# Reshaping a nanobody against a Luteibacter antitoxin

The starting design is a nanobody that sits against the helices and a loop of an Xre/MbcA/ParS-like toxin-binding domain-containing antitoxin protein from Luteibacter yeojuensis. Structures here are modeled, so read every effect on binding as a prediction.

Target sequence: MDMLAVLDQASRIDPDRGRVYRWYADDPIAGLGDRTAADLVRAGETSRLLALLREIEAAERSARHVRGK

Starting nanobody: EVQLLESGGGLVQAGDSLRLSCAASGRSLDNYNIGWFRQAPGKEREFVAAIKPSRGTTYYADSVKGRFTISRDNAKNTVYLQMNSLKPEDTAIYYCAAIVILRSSDLRDPDEYLYWGQGTQVTVSS

Predicted starting complex, target first:
Amino acid sequence: MDMLAVLDQASRIDPDRGRVYRWYADDPIAGLGDRTAADLVRAGETSRLLALLREIEAAERSARHVRGK
Amino acid sequence: EVQLLESGGGLVQAGDSLRLSCAASGRSLDNYNIGWFRQAPGKEREFVAAIKPSRGTTYYADSVKGRFTISRDNAKNTVYLQMNSLKPEDTAIYYCAAIVILRSSDLRDPDEYLYWGQGTQVTVSS
Repeated sequence: MDMLAVLDQASRIDPDRGRVYRWYADDPIAGLGDRTAADLVRAGETSRLLALLREIEAAERSARHVRGK
Repeated sequence: EVQLLESGGGLVQAGDSLRLSCAASGRSLDNYNIGWFRQAPGKEREFVAAIKPSRGTTYYADSVKGRFTISRDNAKNTVYLQMNSLKPEDTAIYYCAAIVILRSSDLRDPDEYLYWGQGTQVTVSS
């Protein structure tokens, strides 16, 4: 459940499900202590991760609107 | 919104070194890949180097490998490009650029980057 919520939110940033799944499992997140998304979910920190992803999505949507991308 | 400001450019002799800085404001770079690109007069913007936000994974154009080093200091919200053994062919305006994590499938492609600095001039005389 928590993993699926994270994957769904991440997919709003990058629609490639394969890249999103690899990111979830393998990519450390510097701002969250170099832990992967999977680590954060395992540690019960899903809400912090979702908040970060929503912030990123909002900033990217605004930037794309201005630049047309 | 991320705002990027390059500094450290100048006029140097062939063989000299320079260090460029890309200072970010508005947001932490913890969640951004940073690339350096350069554009010489009459040429298209070309990839120089890129760095991921964690574990220091770096990428370089073949023309600068062994001479240039990209690094980041997340506490200072700044990315550096150390340029050694400069050649006249390195003369260009150098730009830093940022793209959010997850959308980093091709860090070498300038069209992938949404945020750009104004650039800093590097001129290498022979």

Numbering runs sequentially along each chain, without an antibody scheme. Of the nanobody's binding loops, CDR1 reaches the target's Gly31, Glu55 and Ile56, while CDR2 lies along target residues Pro28 to Asp34. CDR3 rests Leu102 on the target's Ala10, Ile13 and Trp23 and continues along its last helix. Each candidate makes one swap in the reference, the best design so far.

## Asp30 to Asn

What does Asp30 to Asn do to predicted binding? Very little, so the reference stays. This CDR1 residue keeps touching the target's Gly31 and adds its Ala30. Neither is charged, which may explain why losing the acid hardly matters.

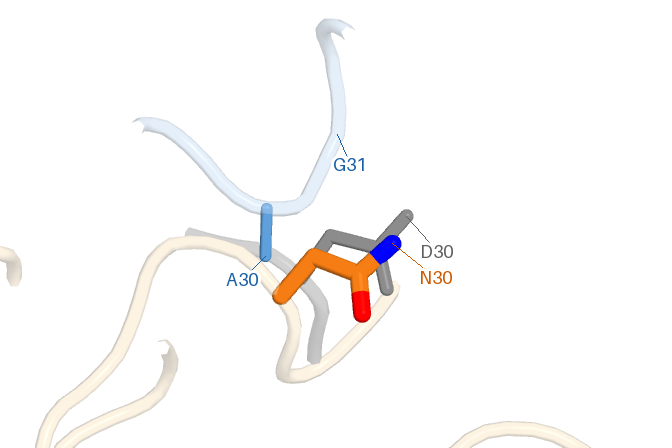
Asp30 to Asn beside target Ala30 and Gly31, with the old side chain gray, the new one orange and target residues blue. Dashes in these pictures mark polar contacts in a single prediction; some don't hold up in repeat predictions, and the text doesn't count them.

## Leu114 to Ala

Would the Leu114 to Ala candidate be preferred over the reference? No, neither is predicted to bind better. In CDR3, leucine lies against the target's Ala63 and Lys69, with a backbone hydrogen bond to its Arg67. Alanine keeps no lasting contact, but a new hydrogen bond from binder Arg55 to the target's Asp34 backbone may compensate.

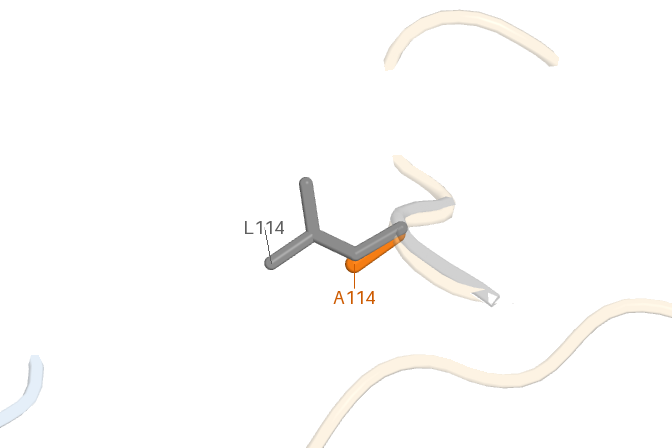
Leu114 to Ala, with the old binder laid onto the new pose and no target residue near enough to draw.

## Asp106 to Leu

Does Asp106 to Leu damage the interface? No, it is predicted to help, and it joins the reference. The CDR3 aspartate has no consistent partner, whereas leucine rests against the target's Arg19, plausibly along the nonpolar stretch of that side chain. Binder Ile101 and Leu102 also gain contacts with target Ile29 and Leu53, respectively.

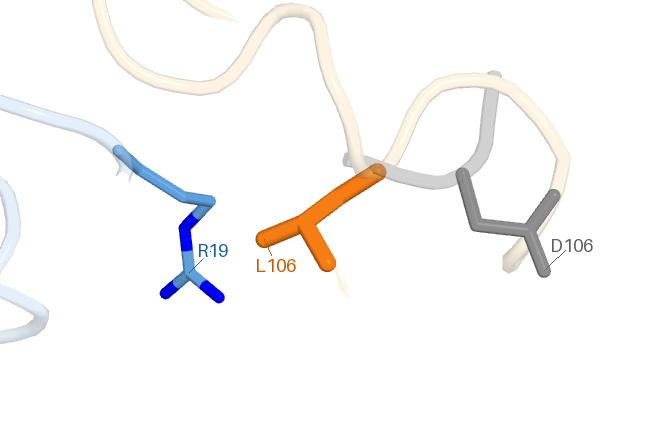
Asp106 to Leu beside target Arg19.

## Pro53 to Ala

How does Pro53 to Ala affect modeled binding? The effect is neutral, and proline stays. Both residues only graze the target's Ala30 from CDR2, so the rigid ring seems dispensable.

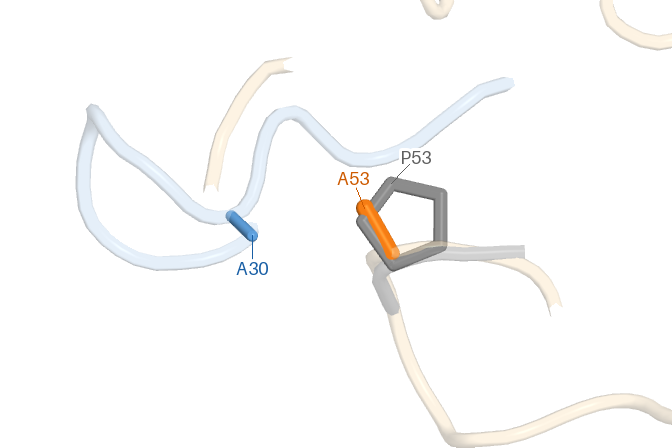
Pro53 to Ala beside target Ala30.

## Ser54 to Ala

Is the Ser54 to Ala candidate preferable to the reference? Yes, it is predicted to bind better and becomes the new reference. Serine in CDR2 touches the target's Pro28 and hydrogen-bonds to its Asp34. Alanine gives up that bond but nestles against both Pro28 and Ala30, suggesting that this patch suits a small nonpolar group.

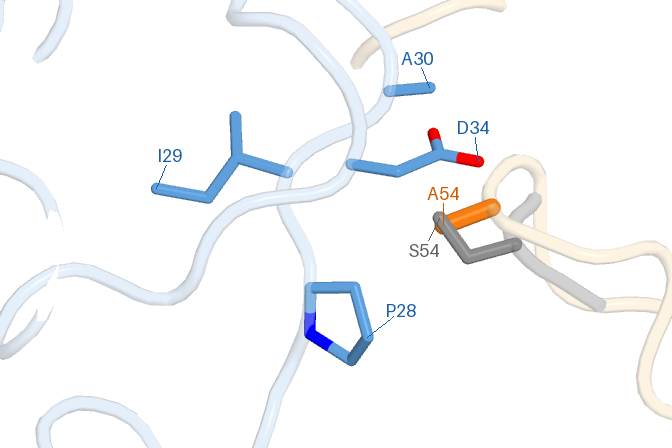
Ser54 to Ala beside target Pro28, Ile29, Ala30 and Asp34.

## Asn31 to Ile

Does Asn31 to Ile harm the interface? No, predicted binding holds, though without a gain that would replace the reference. Asparagine in CDR1 meets the target's Ile56, and isoleucine reaches its Leu52 as well. An added hydrophobic contact is apparently not enough here.

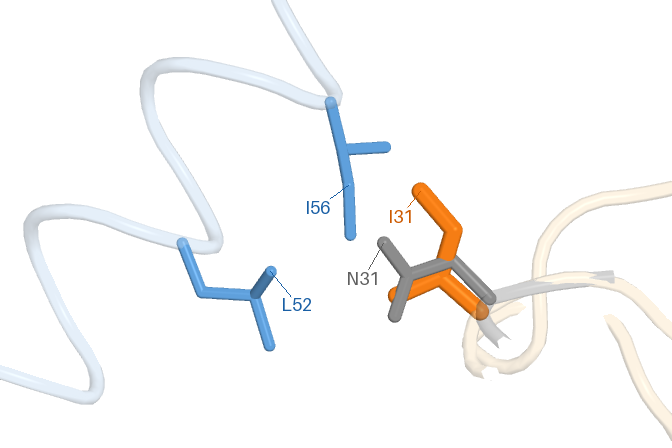
Asn31 to Ile beside target Leu52 and Ile56.

## Leu106 to Ala

What is the predicted effect of Leu106 to Ala? Negative, so leucine stays. Alanine only brushes the target's Arg19, probably because a methyl group is too short to cover the surface that leucine does.

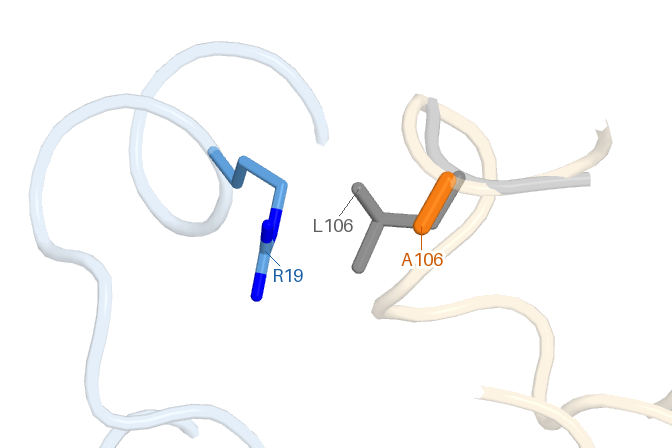
Leu106 to Ala beside target Arg19.

## Leu114 to Lys

Would Leu114 to Lys win over the reference? No, the two are predicted to bind about equally, and the swap is left behind. Leucine now lies against the target's Glu60, Arg64 and Arg67. Lysine forms a salt bridge with Glu60, hydrogen-bonds to its backbone, and touches target Ala63 and His65, seemingly an even trade.

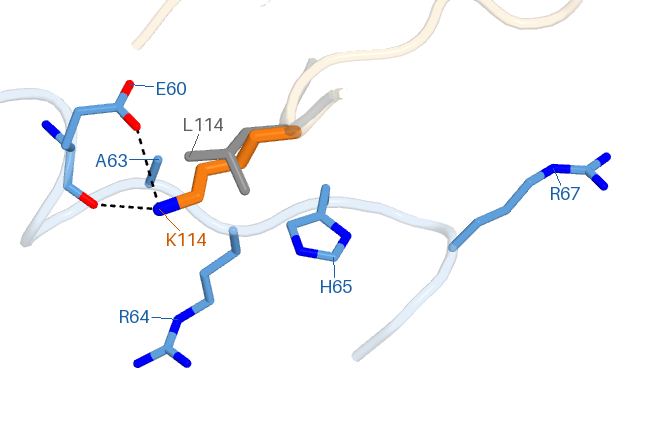
Leu114 to Lys among target Glu60, Ala63, Arg64, His65 and Arg67.

## Leu114 to Ala, with Ala54 and Leu106 present

Does Leu114 to Ala hurt in this setting? Yes, predicted binding suffers, and the reference stands. Leucine's packing against the target's Glu60, Arg64 and Arg67 dwindles to glancing contact with Glu60 and Arg67. The same swap is neutral in the starting design, where leucine sits differently, so its value appears to depend on the surrounding interface.

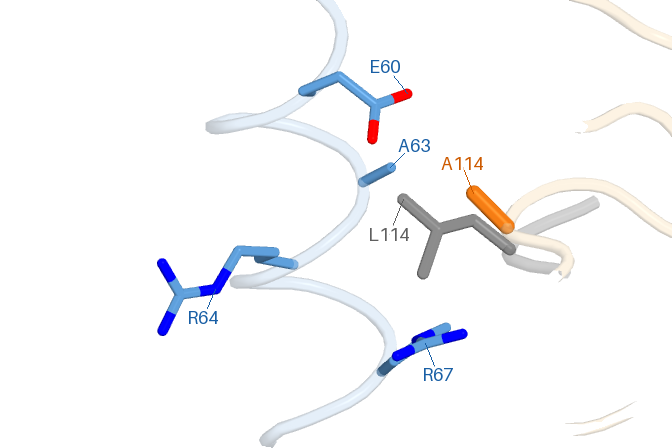
Leu114 to Ala near target Glu60, Ala63, Arg64 and Arg67.

## Leu106 to Gly

What does Leu106 to Gly do to predicted binding? It weakens it sharply, and leucine is retained. Glycine has no lasting hold on the target's Arg19, and binder Leu102 loses touch with target Leu53 and Ile56. Removing the side chain may also loosen CDR3.

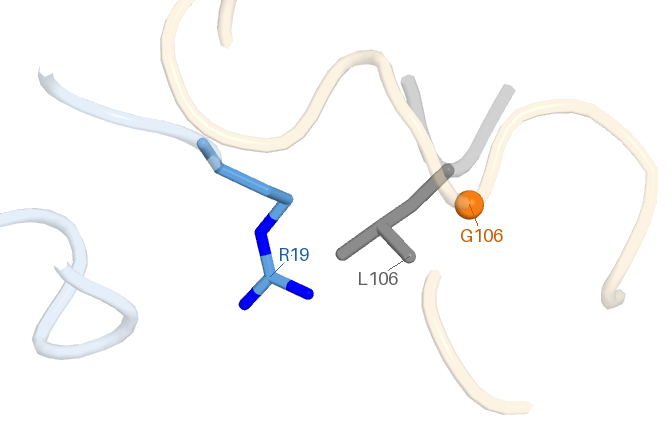
Leu106 to Gly near target Arg19.

## Arg55 to Thr

Would the Arg55 to Thr candidate be favored? No, the reference is predicted to bind far better and remains. Both residues touch the target's Pro28 from CDR2, but only arginine hydrogen-bonds to the backbone of its Asp34. Losing that reach, and a positive charge near an acidic loop, could account for the drop.

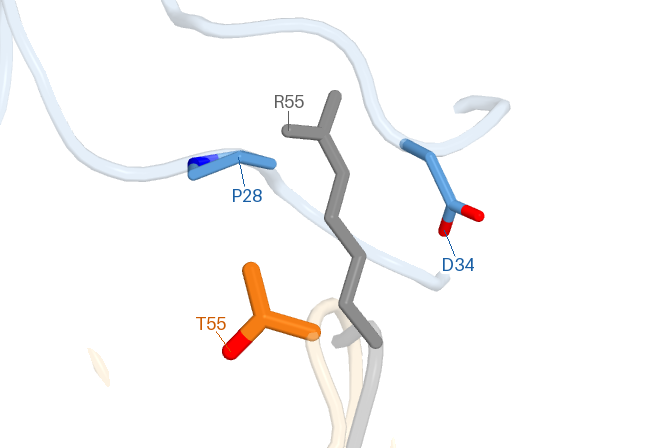
Arg55 to Thr near target Pro28 and Asp34.

## Ser105 to Lys

Does Ser105 to Lys impair the interface? Yes, binding is expected to suffer, so serine stays. Both CDR3 residues lie against the target's Arg19, and the contacts offer no clear explanation. A positive charge beside that arginine may be unwelcome.

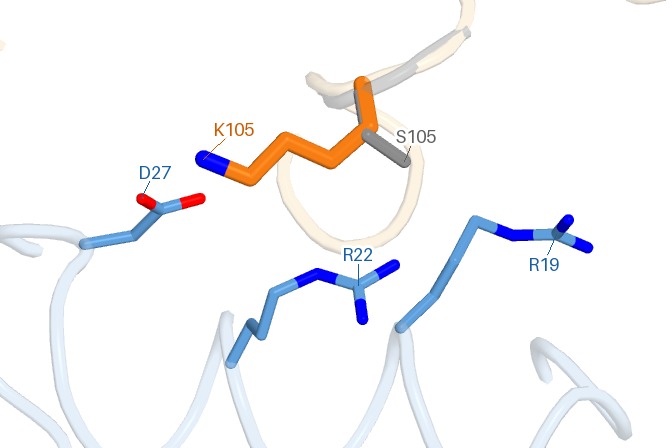
Ser105 to Lys near target Arg19, Arg22 and Asp27.

## Tyr113 to Ala

How does Tyr113 to Ala change modeled binding? Strongly for the worse, so the reference is unchanged. Tyrosine only skims the target's Arg67, and alanine even gains a backbone hydrogen bond to it, so these contacts do not explain the loss. The ring may support CDR3's shape, since binder Val100 loses contact with target Glu60 without it.

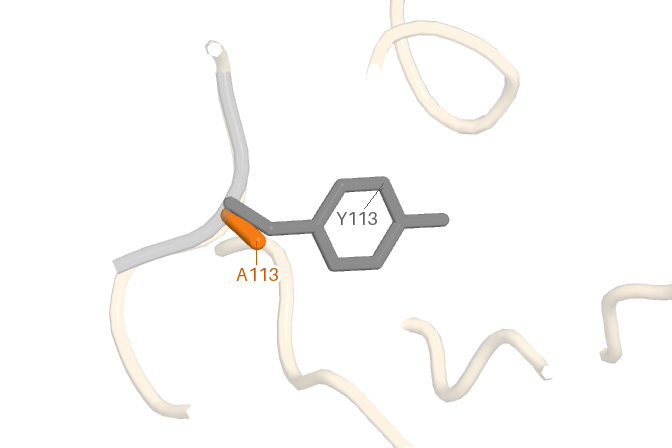
Tyr113 to Ala, with no target residue near enough to draw.

## Val100 to Asn

Would Val100 to Asn be preferred over the reference? Yes, it is predicted to bind better and is carried forward. Valine in CDR3 rests on the target's Ile56 and Glu60. Asparagine keeps the Ile56 contact and hydrogen-bonds to Glu60, as binder Tyr115 now does too. An amide probably suits this boundary between nonpolar and charged surface.

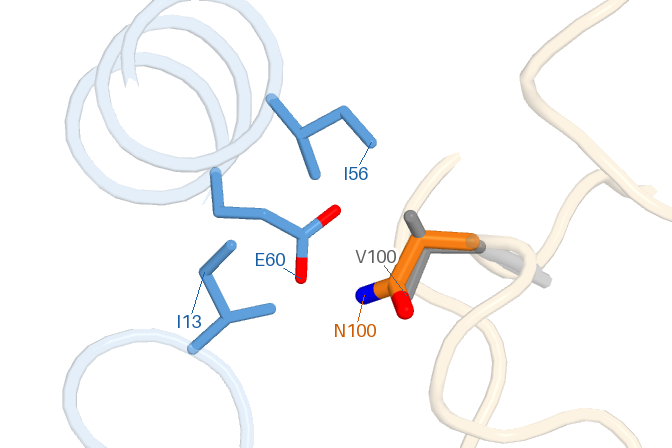
Val100 to Asn near target Ile13, Ile56 and Glu60.

## Leu106 to Val

Does Leu106 to Val cost the interface anything? Yes, predicted binding falls, and leucine remains. Valine still touches the target's Arg19, though binder Tyr115 loses a hydrogen bond to target Glu60. Being hydrophobic seems insufficient here without leucine's length or shape.

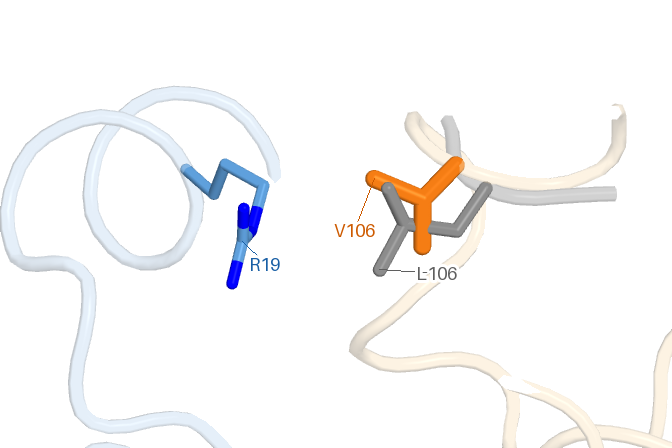
Leu106 to Val beside target Arg19.

## Tyr115 to Ser

What is the predicted effect of Tyr115 to Ser? Neutral, so tyrosine stays. From CDR3 it hydrogen-bonds to the target's Glu60 side chain and Ala59 and Glu60 backbone, and leans on its Ala63. Serine merely grazes Ala63, and the contacts do not explain why so much can be lost at so little cost.

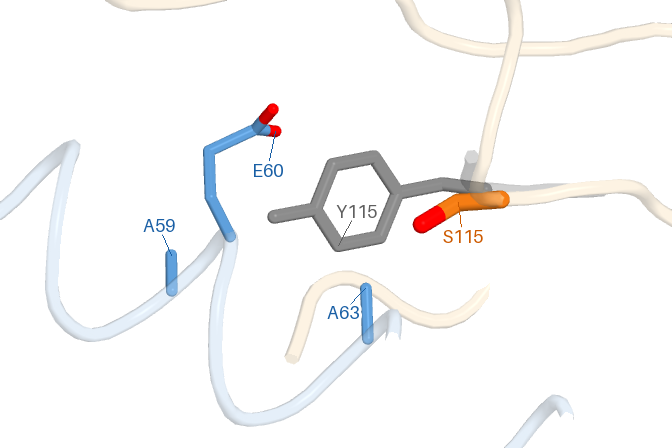
Tyr115 to Ser near target Ala59, Glu60 and Ala63.

## What the target wants

The best design combines Asp106 to Leu, Ser54 to Ala and Val100 to Asn. It is predicted to bind far better than the starting nanobody, with a confidently modeled interface.

Final nanobody: EVQLLESGGGLVQAGDSLRLSCAASGRSLDNYNIGWFRQAPGKEREFVAAIKPARGTTYYADSVKGRFTISRDNAKNTVYLQMNSLKPEDTAIYYCAAINILRSSLLRDPDEYLYWGQGTQVTVSS

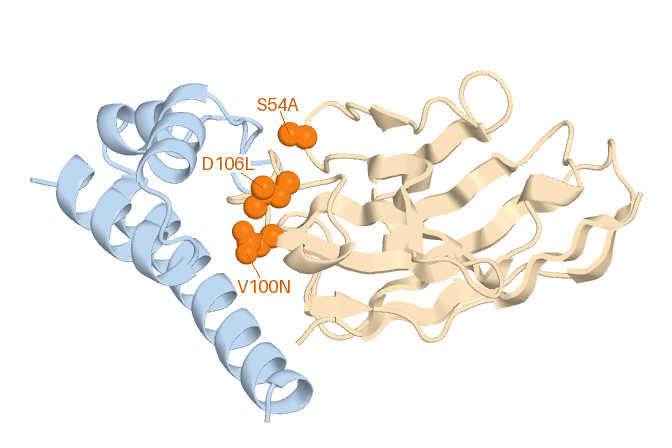
The final complex, with the target pale blue, the binder pale orange and side chains that differ from the start as orange spheres.

The modeled interface has a hydrophobic center, with binder Ile101 on target Ile29 and Ile56, and binder Leu102 on target Ala10, Ile13, Trp23 and Leu53. Binder Arg27 adds a salt bridge to target Glu55. No candidate tests these binder positions.

Around that center, the predictions favor leucine at binder position 106 against target Arg19, a small nonpolar residue at 54 against target Pro28 and Ala30, and an amide at 100 to meet target Glu60. They also favor keeping the binder's Arg55, Tyr113 and a long side chain, leucine or lysine, at 114. Binder positions 30, 31, 53 and 115 tolerate the swaps tried.

The predictions argue against aspartate or anything smaller than leucine at binder position 106, lysine at 105, and trimming a residue such as Tyr113 just because it makes little contact with the target.